The nanobody covered a mostly helical face of an Hpt domain from Eubacteriales. Methionines and phenylalanines formed a hydrophobic patch there, bordered by arginine and lysine, and beside it lay a more polar stretch of histidine, lysine, glycines and asparagine. All structures and binding outcomes described here were predictions, with no experimental measurements behind them.

Target sequence: MNKERYDRLTAAGIQIEEALERFMDSEAMFERFLGKFLEDETYRQLKEALEKGDIETSIMKSHTLKGVTGNLSMKPLYQLTSRQVELLRAGQLEEARELMADIDRAYEETAGALKE

Starting nanobody: EVQLLESGGGEVQPGGSLRLSCAASGFHFEVIYSSWYRQAPGKQREWVSVIDSDGLTLYAESVKGRFTISRDNAKNTLYLQMSSLRAEDTAVYYCAKLAYDPDSMHGLYKSYWGQGTLVTVKP

Predicted complex (target, then binder):
């Protein structure tokens, strides 16, 4: 990973050293999984489920996105999805929907940094 | 209990070949990828090769064309076929796996390591 990419991903809130520790210092596998994140449908499916008021699917997709972002050390998204899972499990659908605006911004920043 | 047991190490002459095996047990959860690492005396551990759940293989530049990683999912065994061995390949070789952490409520991954097997390439 070159310095420009490293700095861009770090500025987007990705804790690269933490992720590399989890990925056994394999930059190649970390990069592969960052690419898989860009192709992952979970974010889109979460937005659809929240729009429909499908609580069970929303919990499932929010929890999945939390896991994905946690493993890639995408800290802003991980913190927001962690909060959203709590809201959804507490039955607070409107608060979870309101939080989605923050998740959208964090997703755009994170995905934008990965694309360059 | 998760266990990774390497075998197949030993002494060889330069240019020789060895096949390392890593028998895995206790993985009742998803394995994300499997790897070989090595550590020469007095040096830091270094990555050698990886095979992921989709079958993608990657190699460190120093071993490309000489080493082949493979697996037998039915036997739960990871292999490293080493050929054209050189003195600088002398090291303890470790099997490692990245897999789901069964103790994590957040679905985080965890690394698992074997005890290693010694490969010695005579000068």
């Amino acid at each position: 990973m070159n310095k420009e990419r490293y700095d861009r991903l770090t500025a987007a809130g990705i804790q690269i050293e933490e992720a590399l520790e989890r990925f056994m210092d394999s930059e190649a596998m970390f990069e592969r999984f960052l690419g898989k994140f860009l192709e992952d449908e979970t974010y889109r499916q979460l937005k659809e489920a929240l729009e429909k008021g499908d609580i069970e699917t929303s919990i499932m997709k929010s929890h999945t996105l939390k896991g994905v972002t946690g493993n890639l050390s995408m800290k802003p998204l991980y913190q927001l999805t962690s909060r959203q899972v709590e809201l959804l499990r507490a039955g607070q659908l409107e608060e979870a929907r309101e939080l989605m605006a923050d998740i959208d911004r964090a997703y755009e920043e994170t995905a934008g940094a990965l694309k360059e | 209990e998760v266990q990774l047991l390497e075998s197949g190490g030993g002494e060889v002459q330069p240019g020789g070949s060895l096949r390392l095996s890593c028998a895995a047990s206790g993985f009742h959860f998803e394995v994300i990828y499997s790897s070989w690492y090595r550590q020469a005396p007095g040096k830091q551990r270094e990555w050698v090769s990886v095979i992921d759940s989709d079958g993608l293989t990657l190699y460190a530049e120093s071993v490309k064309g000489r080493f082949t990683i493979s697996r037998d999912n039915a036997k739960n065994t990871l292999y490293l076929q080493m050929s054209s061995l050189r003195a600088e390949d002398t090291a303890v070789y470790y099997c490692a796996k990245l897999a789901y952490d069964p103790d994590s409520m957040h679905g985080l991954y965890k690394s698992y390591w074997g005890q290693g097997t010694l490969v010695t390439v005579k000068p």

Residues were numbered sequentially along each chain, not by an antibody scheme, and belong to the nanobody unless assigned to the target. Each variant was made from and compared with the current lead, initially the starting nanobody.

## Asp52→Trp and Leu58→Val

In CDR2, Asp52 formed a salt bridge with target Arg32, while Leu58 grazed target Ala28 and Met29. With both mutations introduced, the predicted verdict for binding was severe impairment. No reliable pose emerged. Losing the charge pair was a plausible cause, although this variant could not separate the two mutations.

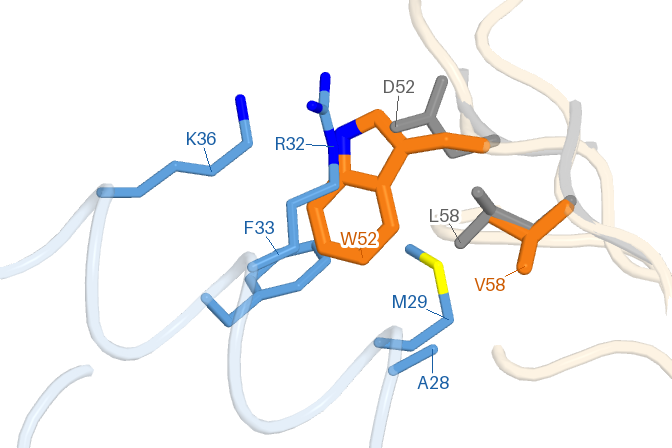
Asp52→Trp and Leu58→Val laid onto the earlier pose, with old side chains gray, new ones orange, and target Ala28, Met29, Arg32, Phe33 and Lys36 blue. Throughout, dashed lines are the polar contacts of just the one model drawn; the text goes by what most predictions agree on, which may be fewer bonds.

## Asp52→Tyr

This mutation replaced the same partner of target Arg32 while retaining Leu58. It left the nanobody a far weaker predicted binder, again without a dependable pose. Both aromatic replacements were consistent with a need for a small, acidic side chain opposite the arginine.

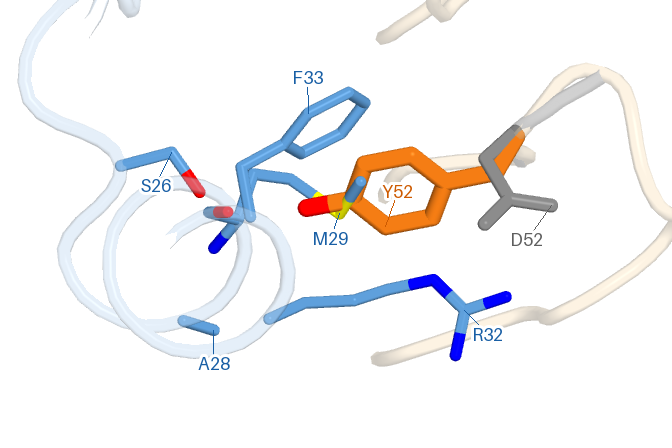
Asp52→Tyr laid onto the earlier pose, near target Met29, Arg32 and Phe33.

## His106→Asp

His106 in CDR3 rested against target Lys66. Much tighter binding was computed for the aspartate variant, which became the current lead. Asp106 made no persistent target contact, so direct contacts did not explain the gain. A negative charge may simply have suited the surroundings of the lysine better.

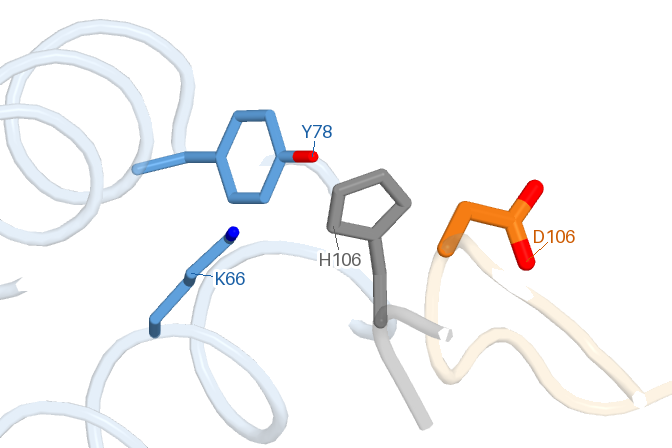
His106→Asp beside target Lys66 and Tyr78.

## Leu56→Tyr

Leu56 in CDR2 lay against target Arg32. With tyrosine in its place, affinity was expected to decrease. The ring kept that contact and also reached target Met29, so the contacts offered no clear reason for the loss.

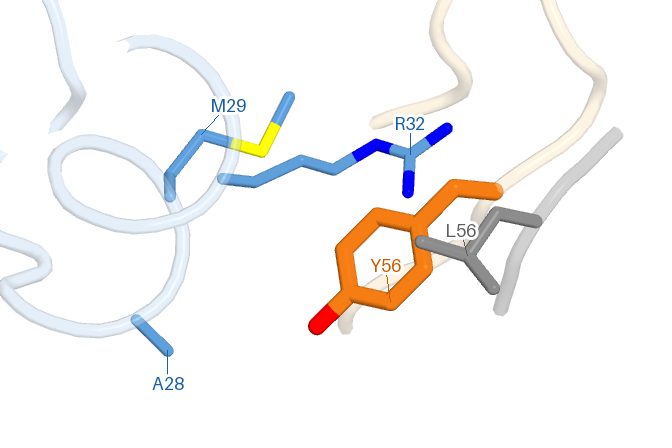
Leu56→Tyr with target Ala28, Met29 and Arg32.

## Tyr109→Leu

Tyr109 in CDR3 nestled against target Arg22, Phe23 and Asn71, and its backbone hydrogen-bonded to that asparagine. The leucine variant underperformed the current lead in predicted binding.

Leu109 kept the other contacts but no longer reached target Phe23, and Leu108 parted from target Asn71. New contacts from residues 105 and 106 around target His63 and Lys66 did not compensate. An aromatic ring probably spanned this site better than the shorter leucine.

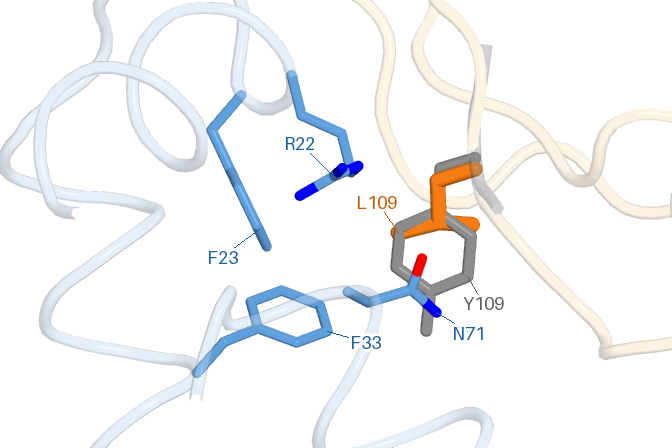
Tyr109→Leu among target Arg22, Phe23, Phe33 and Asn71.

## Met105→Glu

Met105 in CDR3 had no lasting contact with the target. The glutamate variant roughly kept its predicted affinity and was not carried forward. Glu105 was equally unengaged, which probably explained why the added charge mattered so little.

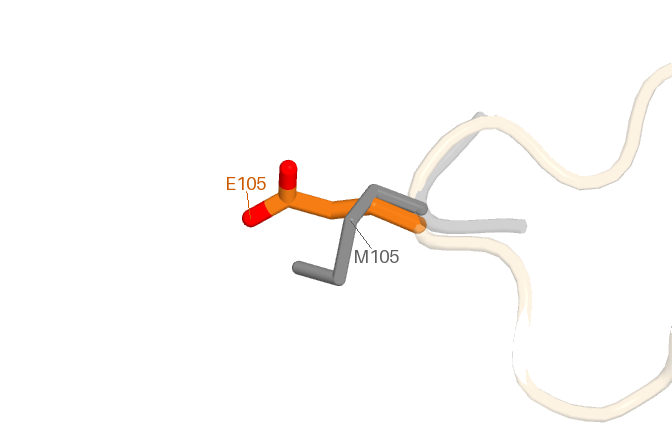
Met105→Glu, with no target residue near enough to draw.

## Ile32→Tyr

Ile32 in CDR1 leaned on target Phe33 in the hydrophobic patch. When tyrosine was introduced, the computed verdict was greatly impaired binding. The nanobody could not be placed with confidence. The larger, more polar side chain may not have fitted where the compact isoleucine did.

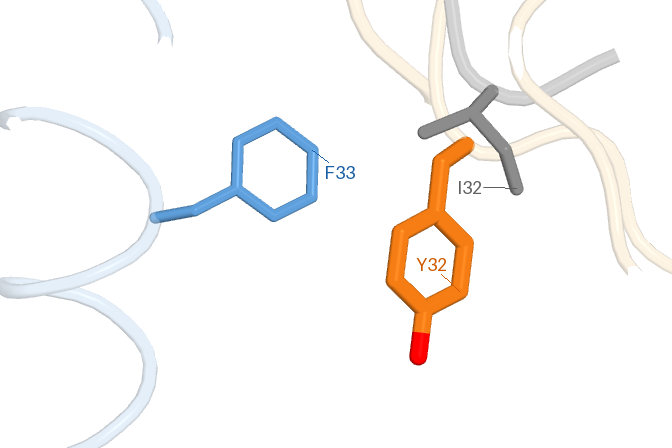
Ile32→Tyr next to target Phe33.

## Ala96→Lys

Ala96, at the base of CDR3, touched target Met24, as did Tyr33, Tyr37, Ser111 and Trp113. Lysine left the nanobody a much weaker binder in the prediction.

Lys96 found no stable partner and the pose shifted, breaking the hydrogen bonds from Tyr33 and Tyr37 to the target backbone at Phe23 and Met24. The pocket around the methionine apparently could not accommodate a long, charged side chain.

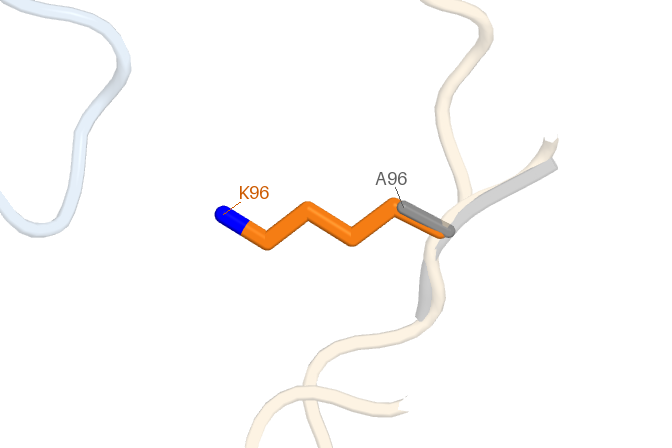
Ala96→Lys with the old binder laid onto the new pose and no target residue close enough to draw.

## Leu56→Asp and Leu98→Trp

Leu56 contacted target Arg32, and Leu98 in CDR3 sat on target Phe23. Far weaker binding was computed for the pair.

Asp56 formed a salt bridge with target Arg32, but Trp98 met target Arg22 instead of Phe23. The nanobody moved, and Tyr33 and Tyr37 again lost their bonds to the target backbone. The bulk of tryptophan may have displaced it, though neither mutation was tested alone.

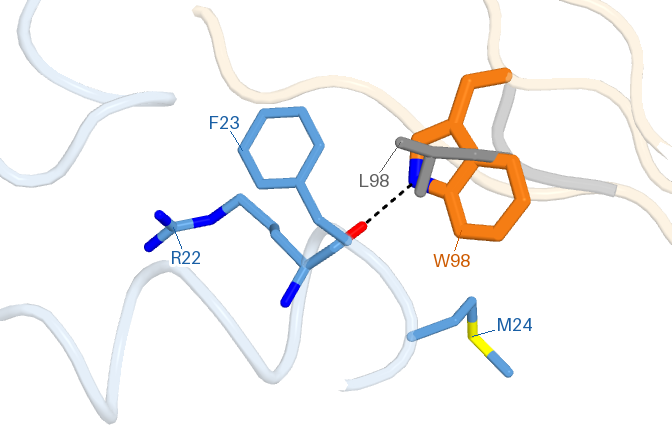
Leu98→Trp near target Arg22, Phe23 and Met24.

## His28→Thr, Leu56→Tyr and Met105→Glu

Neither His28 in CDR1 nor Met105 consistently touched the target, while Leu56 lay against target Arg32. With all three mutations, affinity was expected to increase, and this variant became the current lead.

Thr28 stayed unengaged and Tyr56 kept the arginine contact. The Glu105 backbone now hydrogen-bonded to target His63, while Asp106 gained a salt bridge with target Lys66 and a hydrogen bond to target Tyr78. A better-seated CDR3 was the likely benefit, but no single mutation could be credited. Alone, Tyr56 had been unfavorable and Glu105 neutral, and Thr28 had not been tried.

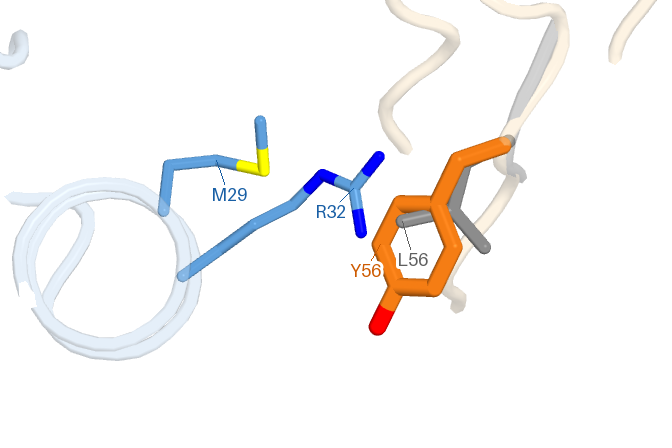
Leu56→Tyr beside target Met29 and Arg32.

## Tyr100→Pro and Asp106→Glu

Tyr100 in CDR3 made no sustained target contact, whereas Asp106 engaged target Lys66 and Tyr78. This variant outperformed the current lead in modelled binding and replaced it.

Glu106 lay against target His63, Lys66, Gly67 and Tyr78, keeping the hydrogen bond to the tyrosine but not the salt bridge. Glu105 added packing and a hydrogen bond with target His63, plus a salt bridge with target Arg89. Glutamate's longer reach, a loop stiffened by proline, or both could have been responsible.

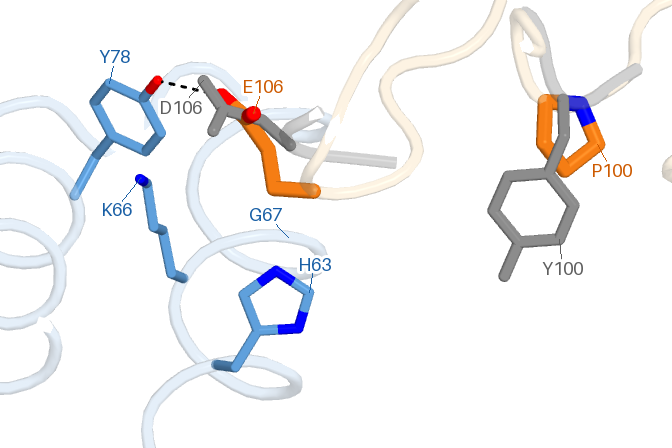
Asp106→Glu and Tyr100→Pro with target His63, Lys66, Gly67 and Tyr78.

## Ser35→Thr, Val50→Thr and Leu98→Tyr

Ser35 in CDR1 brushed target Met24, Val50 in CDR2 contacted target Met29, and Leu98 rested on target Phe23. The variant lost a great deal of predicted affinity.

Thr35 had no regular contact, Thr50 stayed on the methionine, and Tyr98 hydrogen-bonded to target Asn71. The pose shifted, and the original bonds from Tyr33 and Tyr37 to the target backbone disappeared. As with tryptophan, a large ring at 98 had left target Phe23, suggesting a shared cause, although the threonines may have contributed.

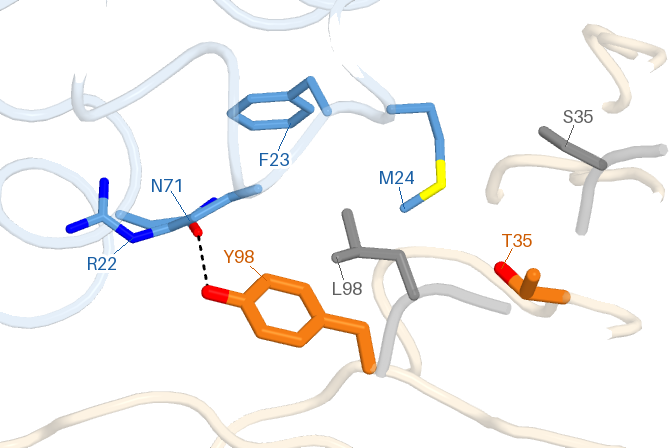
Leu98→Tyr and Ser35→Thr near target Arg22, Phe23, Met24 and Asn71.

## Tyr56→Trp, Glu106→Tyr and Tyr109→Gln

In the current lead, Tyr56 touched target Met29 and Arg32, Glu106 occupied the site around target Lys66 and Tyr78, and Tyr109 met target Arg22, Phe23 and Asn71. With these mutations introduced, the predicted verdict was heavily impaired binding. There was no trustworthy pose to interpret. Removing the acid at 106 and the ring at 109 plausibly weakened separate parts of the interface at once.

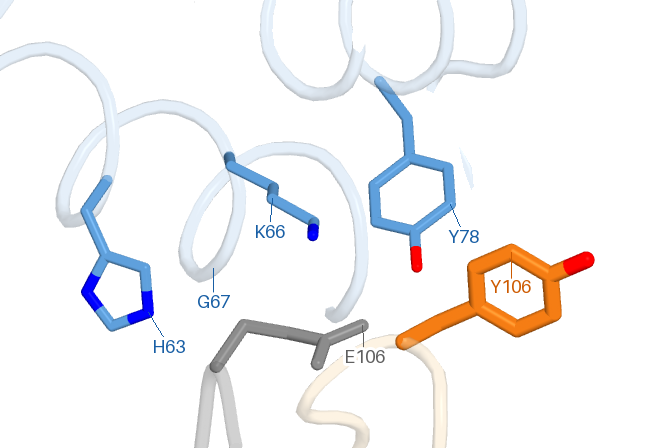
Glu106→Tyr laid onto the earlier pose, among target His63, Lys66, Gly67 and Tyr78.

## Pro100→Ala, Leu108→Val and Tyr109→Phe

Pro100 had no settled target contact, Leu108 covered target Gly70 and Asn71, and Tyr109 spanned target Arg22, Phe23 and Asn71. These CDR3 mutations left the nanobody a far weaker predicted binder.

Phe109 preserved the tyrosine's contacts and added target Phe33, but Val108 only skimmed target Arg22 and Asn71. Glu105 lost a hydrogen bond to target His63, and Glu106 traded packing against target Lys66 and Tyr78 for a salt bridge with the lysine. Shorter reach at 108 or a looser loop without proline could have accounted for the result.

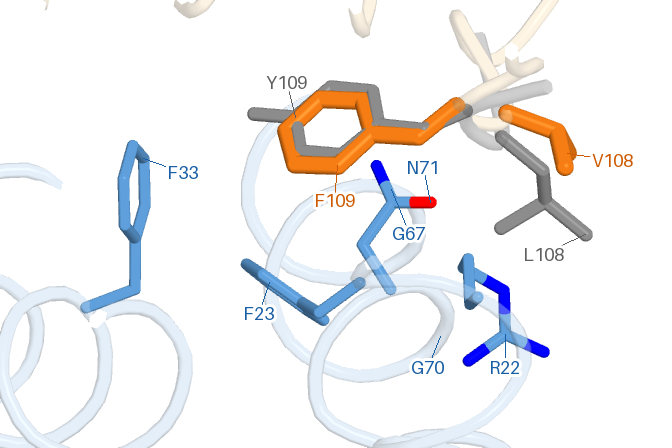
Tyr109→Phe and Leu108→Val with target Arg22, Phe23, Phe33, Gly70 and Asn71.

## Leu98→Tyr and Gly107→Thr

Leu98 contacted target Phe23, and the backbone of Gly107 in CDR3 hydrogen-bonded to target Asn71. Much weaker binding was computed for this variant.

Tyr98 turned to target Arg22 and Asn71. Thr107 lost the backbone bond and met target His63, from which Glu105 came away. Either mutation could have done harm, one by leaving the hydrophobic patch and the other by crowding the loop.

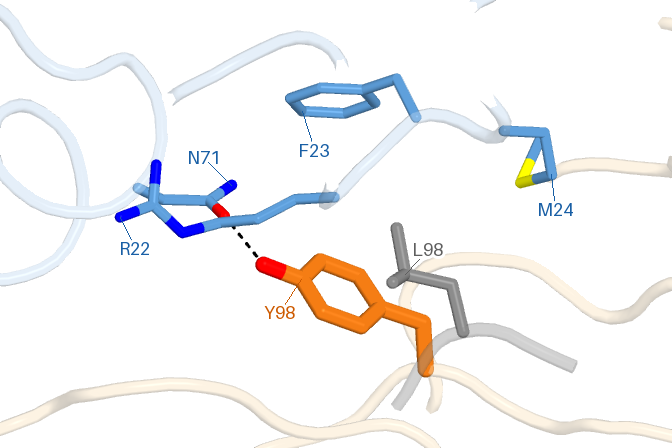
Leu98→Tyr beside target Arg22, Phe23, Met24 and Asn71.

## Gly107→His

Here Gly107, with its backbone bond to target Asn71, was mutated alone. With histidine there, affinity was expected to fall sharply. His107 made only glancing contact with the asparagine, and Glu105 lost packing and a hydrogen bond with target His63. Glycine's small size and backbone freedom probably let the loop lie close to the helix.

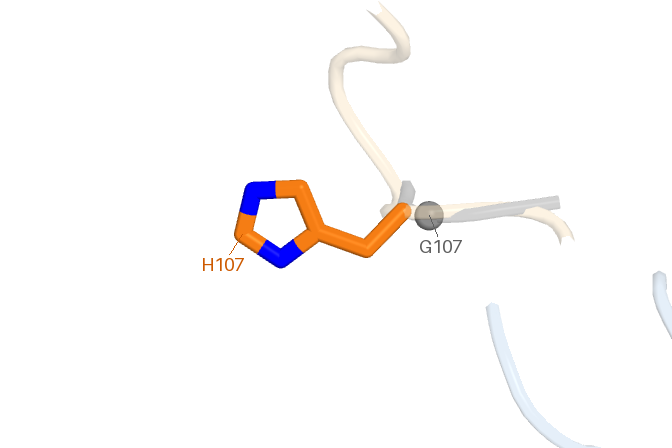
Gly107→His, with no target residue within drawing range.

## Tyr109→Asp

Tyr109 lay across target Arg22, Phe23 and Asn71. In predicted binding, the aspartate variant underperformed the current lead by a wide margin.

Asp109 kept the backbone bond to target Asn71 and added a side-chain bond, but left target Arg22 and Phe23. Ala96 and Leu98 also lost their hold on the hydrophobic patch. As with leucine at 109, the missing ring was the likely cost, and an extra polar bond did not repay it.

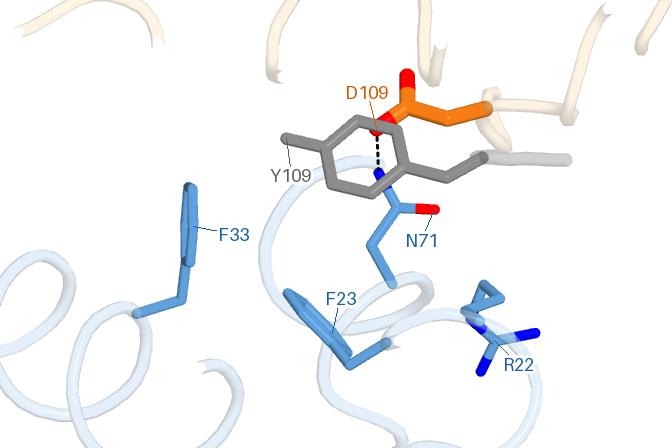
Tyr109→Asp among target Arg22, Phe23, Phe33 and Asn71.

## The resulting nanobody

The best design overall was the lead established by Tyr100→Pro and Asp106→Glu. Relative to the start it carried His28→Thr, Leu56→Tyr, Tyr100→Pro, Met105→Glu and His106→Glu. Its predicted binding was far better, and its interface was modelled with confidence.

Final nanobody: EVQLLESGGGEVQPGGSLRLSCAASGFTFEVIYSSWYRQAPGKQREWVSVIDSDGYTLYAESVKGRFTISRDNAKNTLYLQMSSLRAEDTAVYYCAKLAPDPDSEEGLYKSYWGQGTLVTVKP

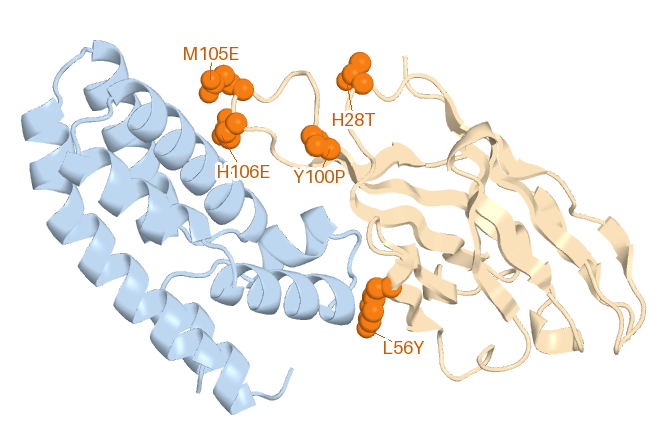
The whole final complex, with the target pale blue, the nanobody pale orange and side chains that differ from the start as orange spheres.

## What the target wanted from a binder

Over the hydrophobic patch, the predictions favored compact nonpolar side chains: Ile32 on target Phe33, Ala96 on target Met24 and Leu98 on target Phe23. The favored pose also had Tyr33 and Tyr37 hydrogen-bonded to the target backbone, and the ring of Tyr109 against target Arg22 and Phe23.

Near the target's basic residues, they favored acids: Asp52 opposite target Arg32, alongside the unvaried Asp54, and aspartate or glutamate at 106 near target Lys66. Glu105 reached target His63 and Arg89 only in combination with other mutations. Beside target Asn71, the preferred loop kept glycine at 107 and leucine at 108.

The predictions argued against aromatic residues at 32 and 52, lysine at 96, a side chain at 107 and removal of the ring at 109. Large rings at 98 also looked unfavorable, though they were tried only in combinations. New salt bridges or hydrogen bonds did not rescue variants that disturbed the fit around target Phe23 and Met24.